The target is an Hpt domain-containing protein from Rhodobacterales, and the sequence used here may be just one domain of it.

Target sequence: MINWNKADELREDIGVDDFGEIVEVFLQEVEEELATLTDKPVAELPASMHFLKGSALNLGFEDFAEKCRQGERAANQIEISALLSCYNASKKQFLEKYQLD

Starting design, an 86-residue minibinder: MYAVLEALLPGNDEALVRKFVDIARNIGRSGEELGVFVEIGVVRKGTYYNITIRLRSDDPDAEDEFWRVVYLFRDFLFRLRRKLLQ

In silico complex, binder last:
Amino acid sequence: MINWNKADELREDIGVDDFGEIVEVFLQEVEEELATLTDKPVAELPASMHFLKGSALNLGFEDFAEKCRQGERAANQIEISALLSCYNASKKQFLEKYQLD
Amino acid sequence: MYAVLEALLPGNDEALVRKFVDIARNIGRSGEELGVFVEIGVVRKGTYYNITIRLRSDDPDAEDEFWRVVYLFRDFLFRLRRKLLQ
């Protein structure tokens, strides 16, 4: 689920002309972090979850952010495939909404 | 909760820096409604701008909003720096 009010607030604050470029920065950083998750020890996963949660909330990715919150609290229970599926679904909805695909 | 972001940016496009600072101040005002307080300082140092963004919140329920805003401003400064260096 996406918090469209939060996403629209970001778009208004940044400006329509710059929004797409800022979204690209957010998505790139989130995807780079996601790509590291399988290669790091469990002890490092809470920091990754903290970063992913905070970055994703800027785009209103609240379901993804909640999975990250749960993973921050219980890193040994993180299901990386479920996390990626949630992210990809959120990204698809977001890009379609703002015609950035 | 307390965070400080600092960037030294080229001073080659004053209008672009002002535009981005104005956007950052709009974002900061929105965060105050949710308990996240933002102070933005801009100082010209020779041919550079030193931009400081100070964030604080005394409300533990605002933790998610606080870190959202911290990461937003970090990416915002990164984007501004890239535009100035083009």
């Amino acid at each position: 689920m996406i918090n469209w009010n939060k996403a629209d607030e970001l778009r208004e604050d940044i400006g329509v002309d710059d929004f797409g470029e800022i979204v690209e920065v957010f998505l790139q950083e989130v995807e780079e972090e996601l790509a590291t998750l399988t290669d790091k020890p469990v002890a490092e996963l809470p920091a990754s979850m903290h970063f992913l949660k905070g970055s994703a909330l800027n785009l209103g990715f609240e379901d993804f952010a909640e999975k990250c919150r749960q993973g921050e609290r219980a890193a040994n229970q993180i299901e990386i495939s479920a996390l990626l599926s949630c992210y990809n679904a959120s990204k698809k909805q977001f890009l379609e909404k703002y015609q950035l695909d | 909760m307390y965070a400080v972001l600092e960037a030294l940016l080229p001073g080659n496009d004053e209008a672009l820096v002002r535009k981005f600072v104005d956007i950052a101040r709009n974002i900061g005002r929105s965060g105050e409604e949710l308990g996240v307080f933002v102070e933005i300082g801009v100082v010209r140092k020779g041919t550079y701008y030193n931009i400081t963004i100070r964030l604080r919140s005394d409300d533990p329920d605002a933790e998610d909003e606080f870190w959202r805003v911290v990461y937003l401003f970090r990416d915002f400064l990164f984007r501004l720096r890239r535009k100035l260096l083009q």

The site lies on the target's helices. It includes nonpolar residues (Leu10, Ile14, Ile22, Val25, Phe26, Phe51, Leu57), acidic ones (Glu9, Asp13, Asp18, Glu21, Glu29), and others such as Lys6, His50, Gly54, Asn58 and Arg69. The binder meets it mainly with its second helix, helped by the first.

All structures and outcomes below come from computed predictions of the interface, not from binding measurements. Each variant is made from the working design, the best one so far, and compared with it.

Q: How does I23F/Y71N/R79K compare with the starting design?

A: Computed binding goes down sharply. In the starting design, Ile23 rests on target Ile14, Tyr71 hydrogen-bonds to target His50, and Arg79 forms a salt bridge with target Glu21. The model cannot place the variant reliably, and the loss cannot be assigned to any one replacement.

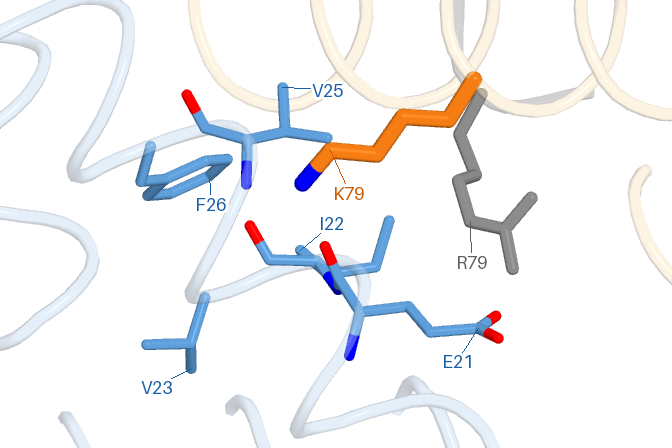
R79K laid onto the earlier pose near target Glu21, Ile22 and Val25, with the old side chain gray, the new one orange and target residues blue. The close-ups each come from a single predicted structure, whose polar contacts are dashed; the discussion ignores those that don't recur across predictions.

Q: What does Y71T do by itself?

A: It is predicted to be strongly deleterious. The binder's Tyr71 lies across target His50, Phe51 and Gly54, and with threonine no dependable complex emerges. Glycine leaves room for a large neighbor, so a short side chain probably leaves a gap that nothing else here makes up for.

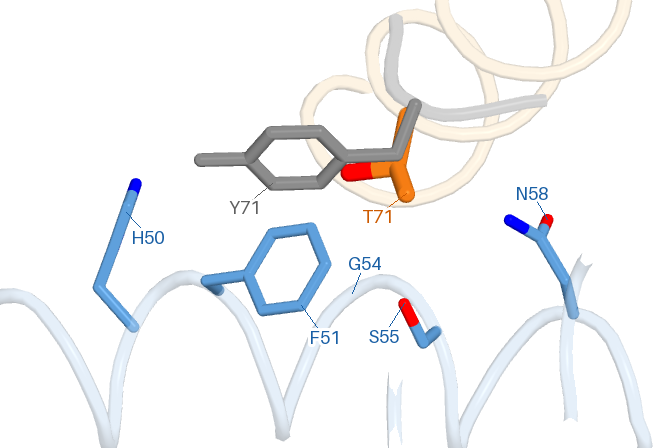
Y71T beside target His50, Phe51 and Gly54.

Q: What is the effect of D64Q?

A: The variant is far less likely to bind, by the model. The binder's Asp64 forms salt bridges with target Lys53 and Arg69 and touches Leu57, while the variant's placement is uncertain. Losing the charge may matter in this particular design, though that does not establish a general need for an acid here.

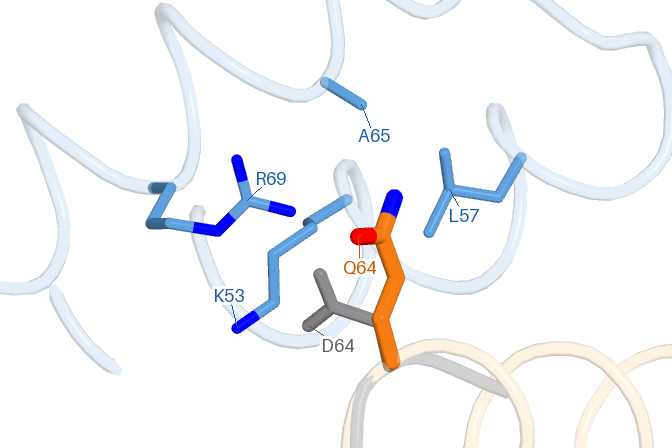
D64Q overlaid on the earlier pose, with target Lys53, Leu57 and Arg69.

Q: How does L34I, in the first helix, fare?

A: It is predicted to be neutral and is not kept. The binder's Leu34 only grazes target Lys6, and isoleucine makes no lasting contact. Elsewhere, binder Asp64 shifts its packing from target Leu57 to Lys53. Position 34 appears peripheral.

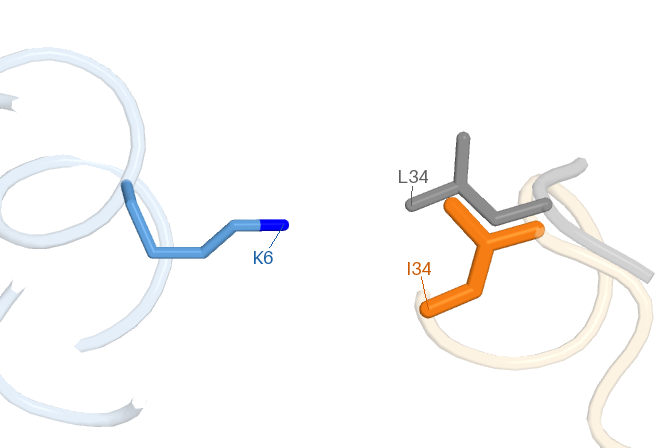
L34I near target Lys6.

Q: What happens with F76M?

A: Computed binding goes up greatly, and this becomes the working design. The binder's Phe76 hardly reaches target Ile22, whereas Met76 settles against target Ile14. Binder Tyr71, Phe78 and Arg79 gain contacts with target Ser55, Glu29 and Asp18, respectively, while binder Leu72 leaves target Asn58. A flexible, unbranched nonpolar chain may fit this spot better than a rigid ring.

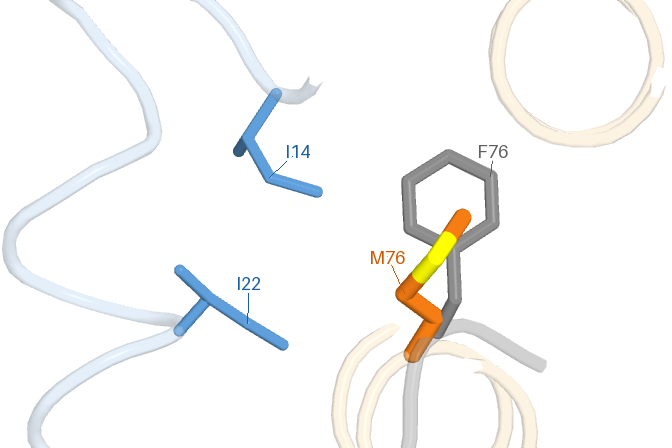
F76M with target Ile14 and Ile22.

Q: Where does I23N/Y71L/M76Y rank?

A: It is much less likely to bind, by the model, which finds no convincing arrangement for it. The replacements alter binder Ile23 and Met76, which lie against target Ile14, and remove the tyrosine that bonds to target His50. Any of them could contribute.

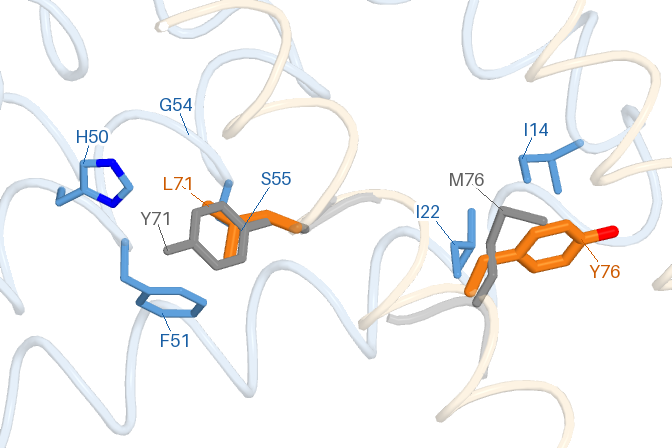
Y71L and M76Y laid onto the earlier pose, near target Ile14, Ile22, His50 and Phe51.

Q: What follows from R68H/F78R/R82K?

A: Computed binding goes down steeply. In the working design, Arg68 hydrogen-bonds to target Asn58, Phe78 covers target Val25 and Glu29, and Arg82 hydrogen-bonds to target Gln28. The variant has no trustworthy pose, so it is unclear which of these interactions matters most.

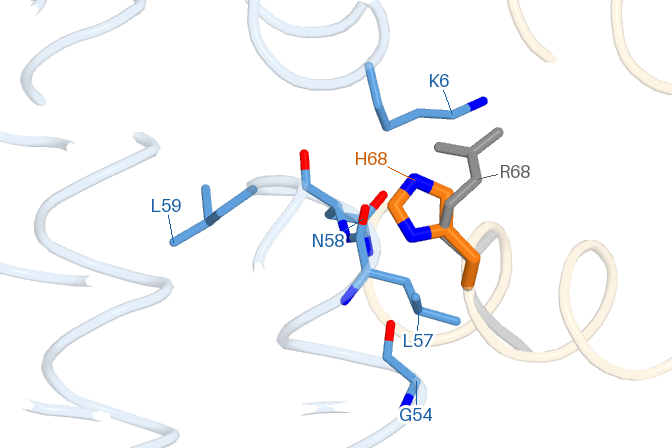
R68H superimposed on the earlier pose, beside target Lys6, Leu57 and Asn58.

Q: What does F78M do?

A: Computed binding holds about level, and the working design is unchanged. The binder's Met78 keeps the contact with target Glu29 but loses the one Phe78 makes with target Val25. An aromatic ring seems unnecessary here.

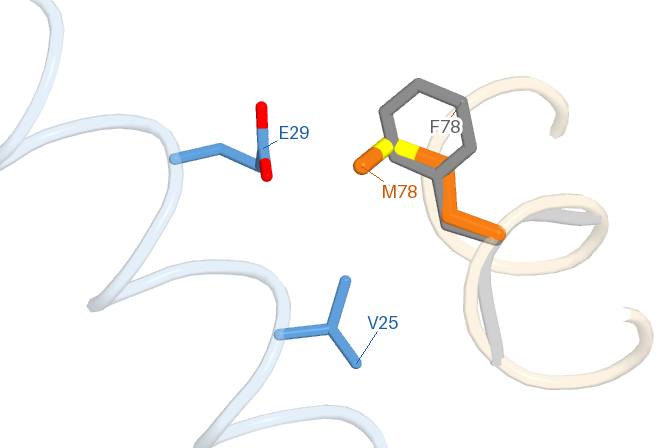
F78M next to target Val25 and Glu29.

Q: How does R68L fare?

A: The replacement is predicted to be highly deleterious. The binder's Arg68 lies along target Lys6, Leu57 and Asn58, with hydrogen bonding to Asn58 that includes the backbone. Leucine removes a positive charge close to that lysine, yet the model can no longer settle on a complex. Arginine's reach and hydrogen bonding probably outweigh the repulsion.

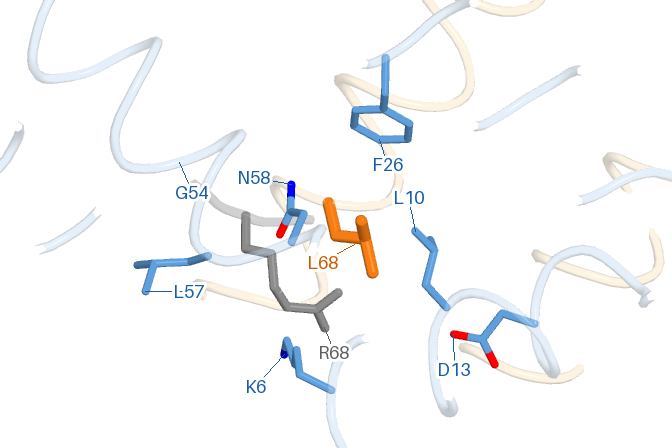
R68L among target Lys6, Leu57 and Asn58.

Q: What is the result of K19Y/I27K/M76Y?

A: Computed binding goes down a long way. The binder's Tyr19 loses the salt bridge to target Asp18, although Lys27 gains bridges to target Glu9 and Asp13, and Tyr76 touches target Ile14 and Ile22. Elsewhere, binder Tyr71 loses its hydrogen bond to target His50, and binder Leu72 leaves target Leu10. The new contacts may come at the cost of how the second helix sits, but no replacement is tested alone.

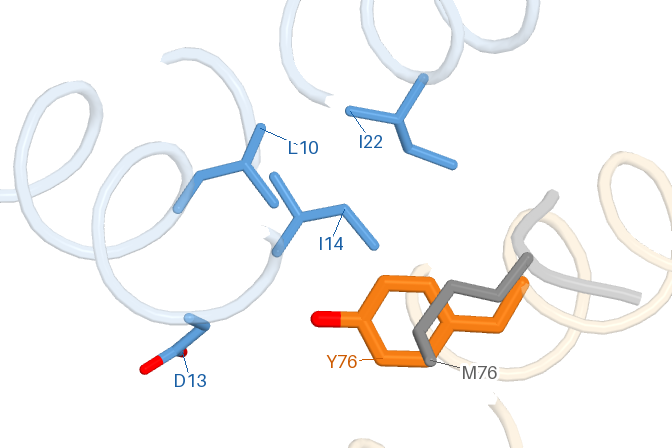
M76Y with target Leu10, Asp13, Ile14 and Ile22.

Q: How does Y71S/D75K/R82I compare?

A: The combination is predicted to be neutral and is not carried forward. Of the tyrosine's contacts, binder Ser71 retains only target Gly54, and Ile82 gives up the hydrogen bond to target Gln28. However, where binder Asp75 puts a like charge beside target Glu29, Lys75 forms a salt bridge with it and hydrogen-bonds to target Ser55. That gain plausibly offsets the losses, so the tyrosine is not indispensable in every setting.

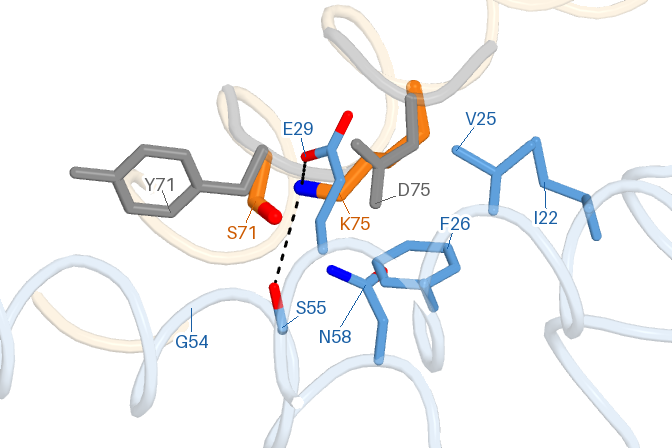
D75K and Y71S near target Glu29, Gly54 and Ser55.

Q: What happens with F78I?

A: It is predicted to be beneficial and joins the working design. The binder's Ile78 touches target Val25 and Glu29 just as Phe78 does, so the contacts do not explain the gain. A compact, branched side chain may simply fit more comfortably.

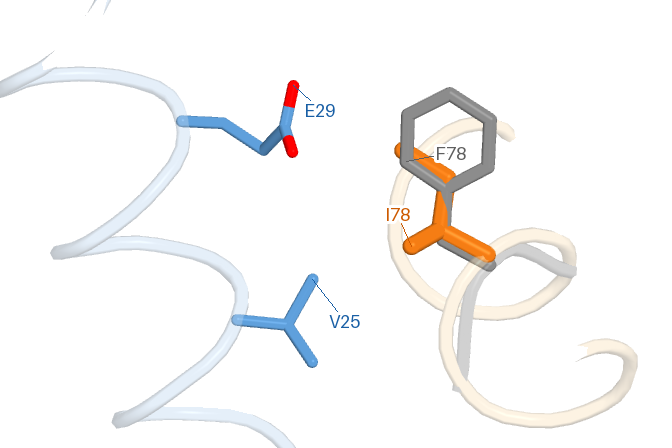
F78I beside target Val25 and Glu29.

Q: What is the effect of K19L/R68M/R74E?

A: By the model, this variant is far less likely to bind, and its position on the target is unresolved. It removes the binder side chains that pair with target Asp18, Asn58 and Glu29. It also trades positive charge for neutral or negative residues, which probably suits this acidic site poorly.

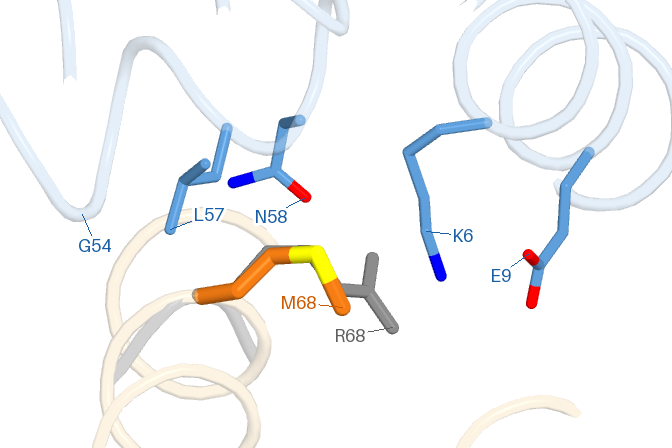
R68M placed on the earlier pose, with target Lys6, Glu9, Leu57 and Asn58.

Q: Where does E33N/D75M/R79L rank?

A: Computed binding goes up, and all three replacements enter the working design. The binder's Met75 keeps aspartate's contacts with target Val25 and Phe26 and extends to Glu29 and Phe51. Binder Leu79 gives up salt bridges to target Asp18 and Glu21 and lies against Glu21, Ile22 and Val25. Meanwhile, binder Arg68 and Lys83 gain bridges to target Glu9 and Asp18, respectively. Position 33 has no stable target contact before or after. Covering a nonpolar patch with nonpolar side chains is a likely reason, though the credit belongs to the set.

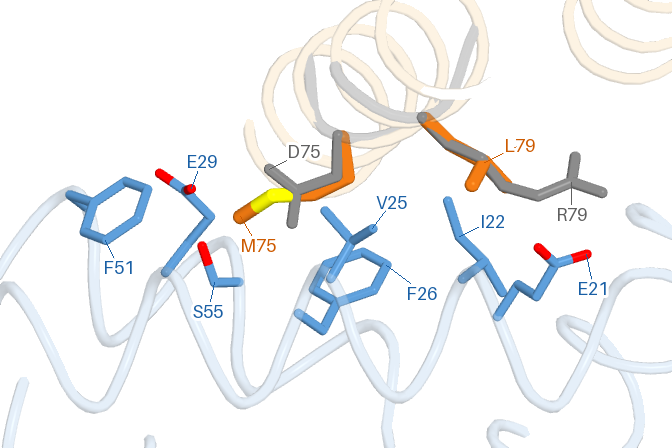
D75M and R79L with target Glu21, Ile22, Val25, Phe26, Glu29 and Phe51.

Q: What does D64A/Y71W/L79V do?

A: It is predicted to be deleterious. The binder's Ala64 loses the salt bridge to target Arg69, and Trp71 stays on target Phe51 and Gly54 but loses His50. Binder Val79 keeps leucine's partners, while the bridge from binder Arg68 to target Glu9 disappears. The lost polar interactions may contribute, but their effects cannot be separated.

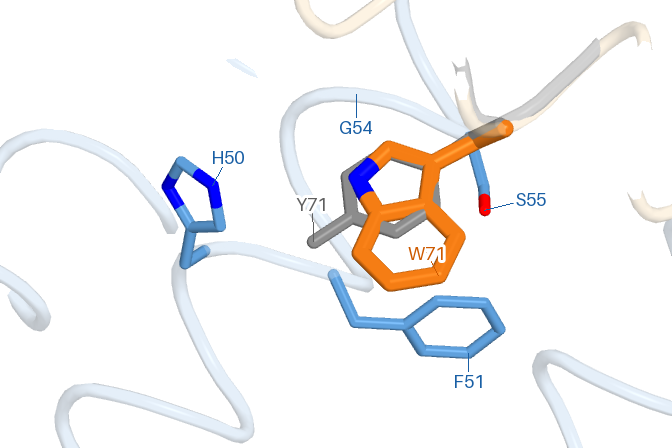
Y71W near target His50, Phe51, Gly54 and Ser55.

Q: How does G31A/G46S/M75T fare?

A: Computed binding is essentially unchanged, and the variant is set aside. Binder positions 31, in the first helix, and 46, in a loop, make no persistent target contact. Binder Thr75 keeps target Val25 and Phe26 and exchanges Glu29 and Phe51 for Ile22, suggesting that a smaller uncharged residue can serve.

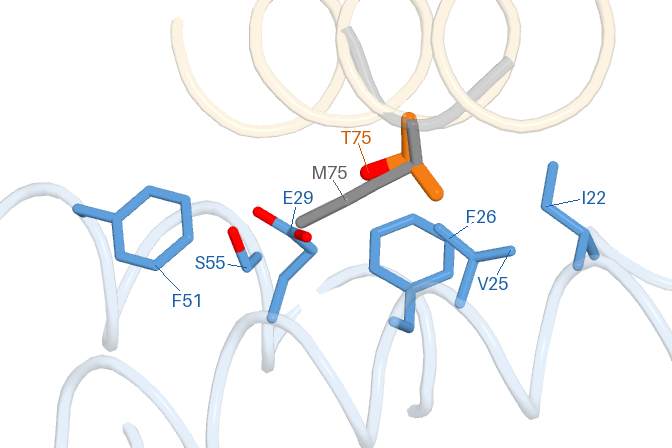
M75T among target Ile22, Val25, Phe26, Glu29 and Phe51.

Q: What follows from I23T/R68Q/M75I?

A: The variant is less likely to bind, by the model. The binder's Thr23 still meets target Ile14, and Ile75 still covers target Val25 and Phe26. Binder Gln68 keeps the backbone hydrogen bond to target Asn58 and bonds to Lys6, but loses the remaining Asn58 contacts and the Glu9 salt bridge. Position 68 is a plausible cause, though it is not isolated here.

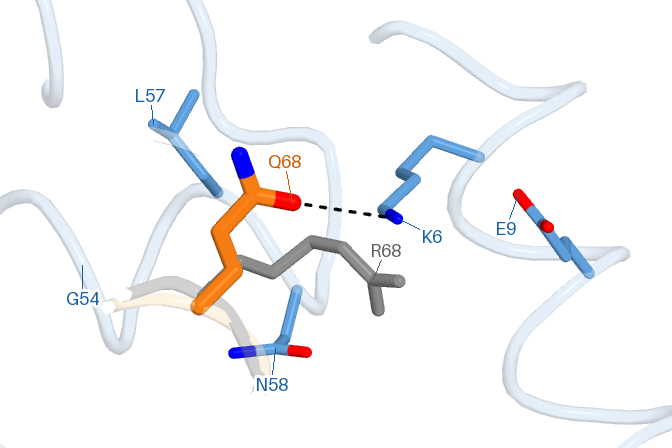
R68Q beside target Lys6, Glu9, Leu57 and Asn58.

Q: What does M75V do alone?

A: It is predicted to be neutral, so methionine stays. Like threonine, binder Val75 touches target Ile22, Val25 and Phe26 and no longer reaches Glu29 or Phe51. The salt bridge from binder Arg68 to target Glu9 also goes, so neither that bridge nor methionine's length seems essential.

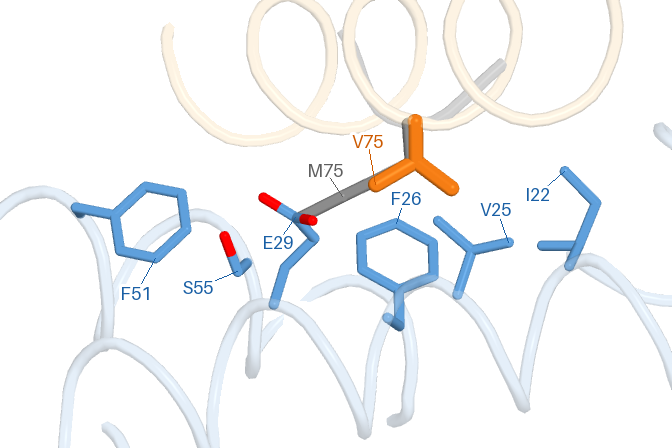
M75V with target Ile22, Val25, Phe26, Glu29 and Phe51.

Q: What is the result of D64Y?

A: Computed binding stays about the same, and the replacement is not adopted. The binder's Tyr64 loses the salt bridge to target Arg69 but remains on Leu57, and binder Tyr71 regains target Ser55. Charge alone therefore cannot explain the D64Q result. Tyrosine's packing may compensate, or the interface may now depend less on this position.

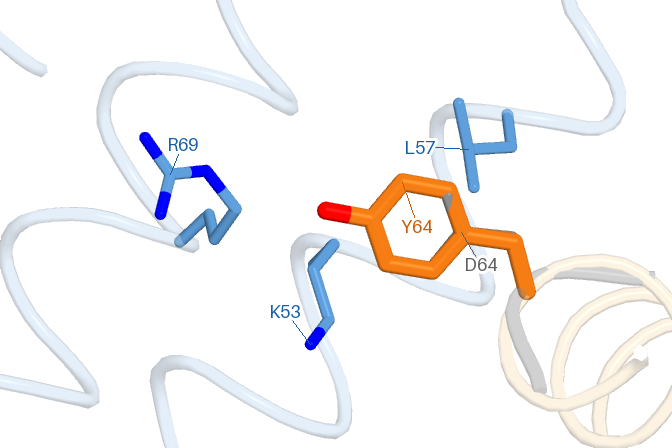
D64Y near target Lys53, Leu57 and Arg69.

The best design overall carries E33N/D75M/F76M/F78I/R79L. Its computed binding is far above that of the starting design, and its interface is predicted with confidence.

Final sequence: MYAVLEALLPGNDEALVRKFVDIARNIGRSGENLGVFVEIGVVRKGTYYNITIRLRSDDPDAEDEFWRVVYLFRMMLILLRRKLLQ

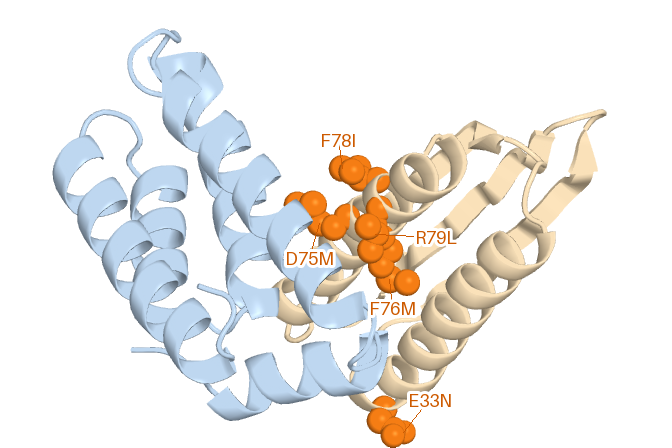
The whole final complex, with the target pale blue, the binder pale orange and side chains that differ from the start as orange spheres.

For this target, the predictions favor a helix that lays nonpolar side chains over target Ile14, Ile22, Val25 and Phe26. On the binder, the clearest single preferences are methionine at 76 and isoleucine at 78, each over phenylalanine. Met75 and Leu79 are favored as part of a set, and position 75 also accepts valine or threonine. Binder Leu72 and Ile23 add to this nonpolar face.

Around it, the predictions favor binder Arg68, hydrogen-bonded to target Asn58, and binder Tyr71, spread over target His50, Phe51 and Gly54. Binder Lys19 and Lys83 supply positive charge at the acidic edge formed by target Asp18 and Glu21. Position 64 takes aspartate or, in the final design, tyrosine.

The predictions disfavor replacing binder Arg68, shrinking Tyr71 without a compensating change, returning an aromatic ring to position 76 and, at least in the starting design, putting glutamine at 64.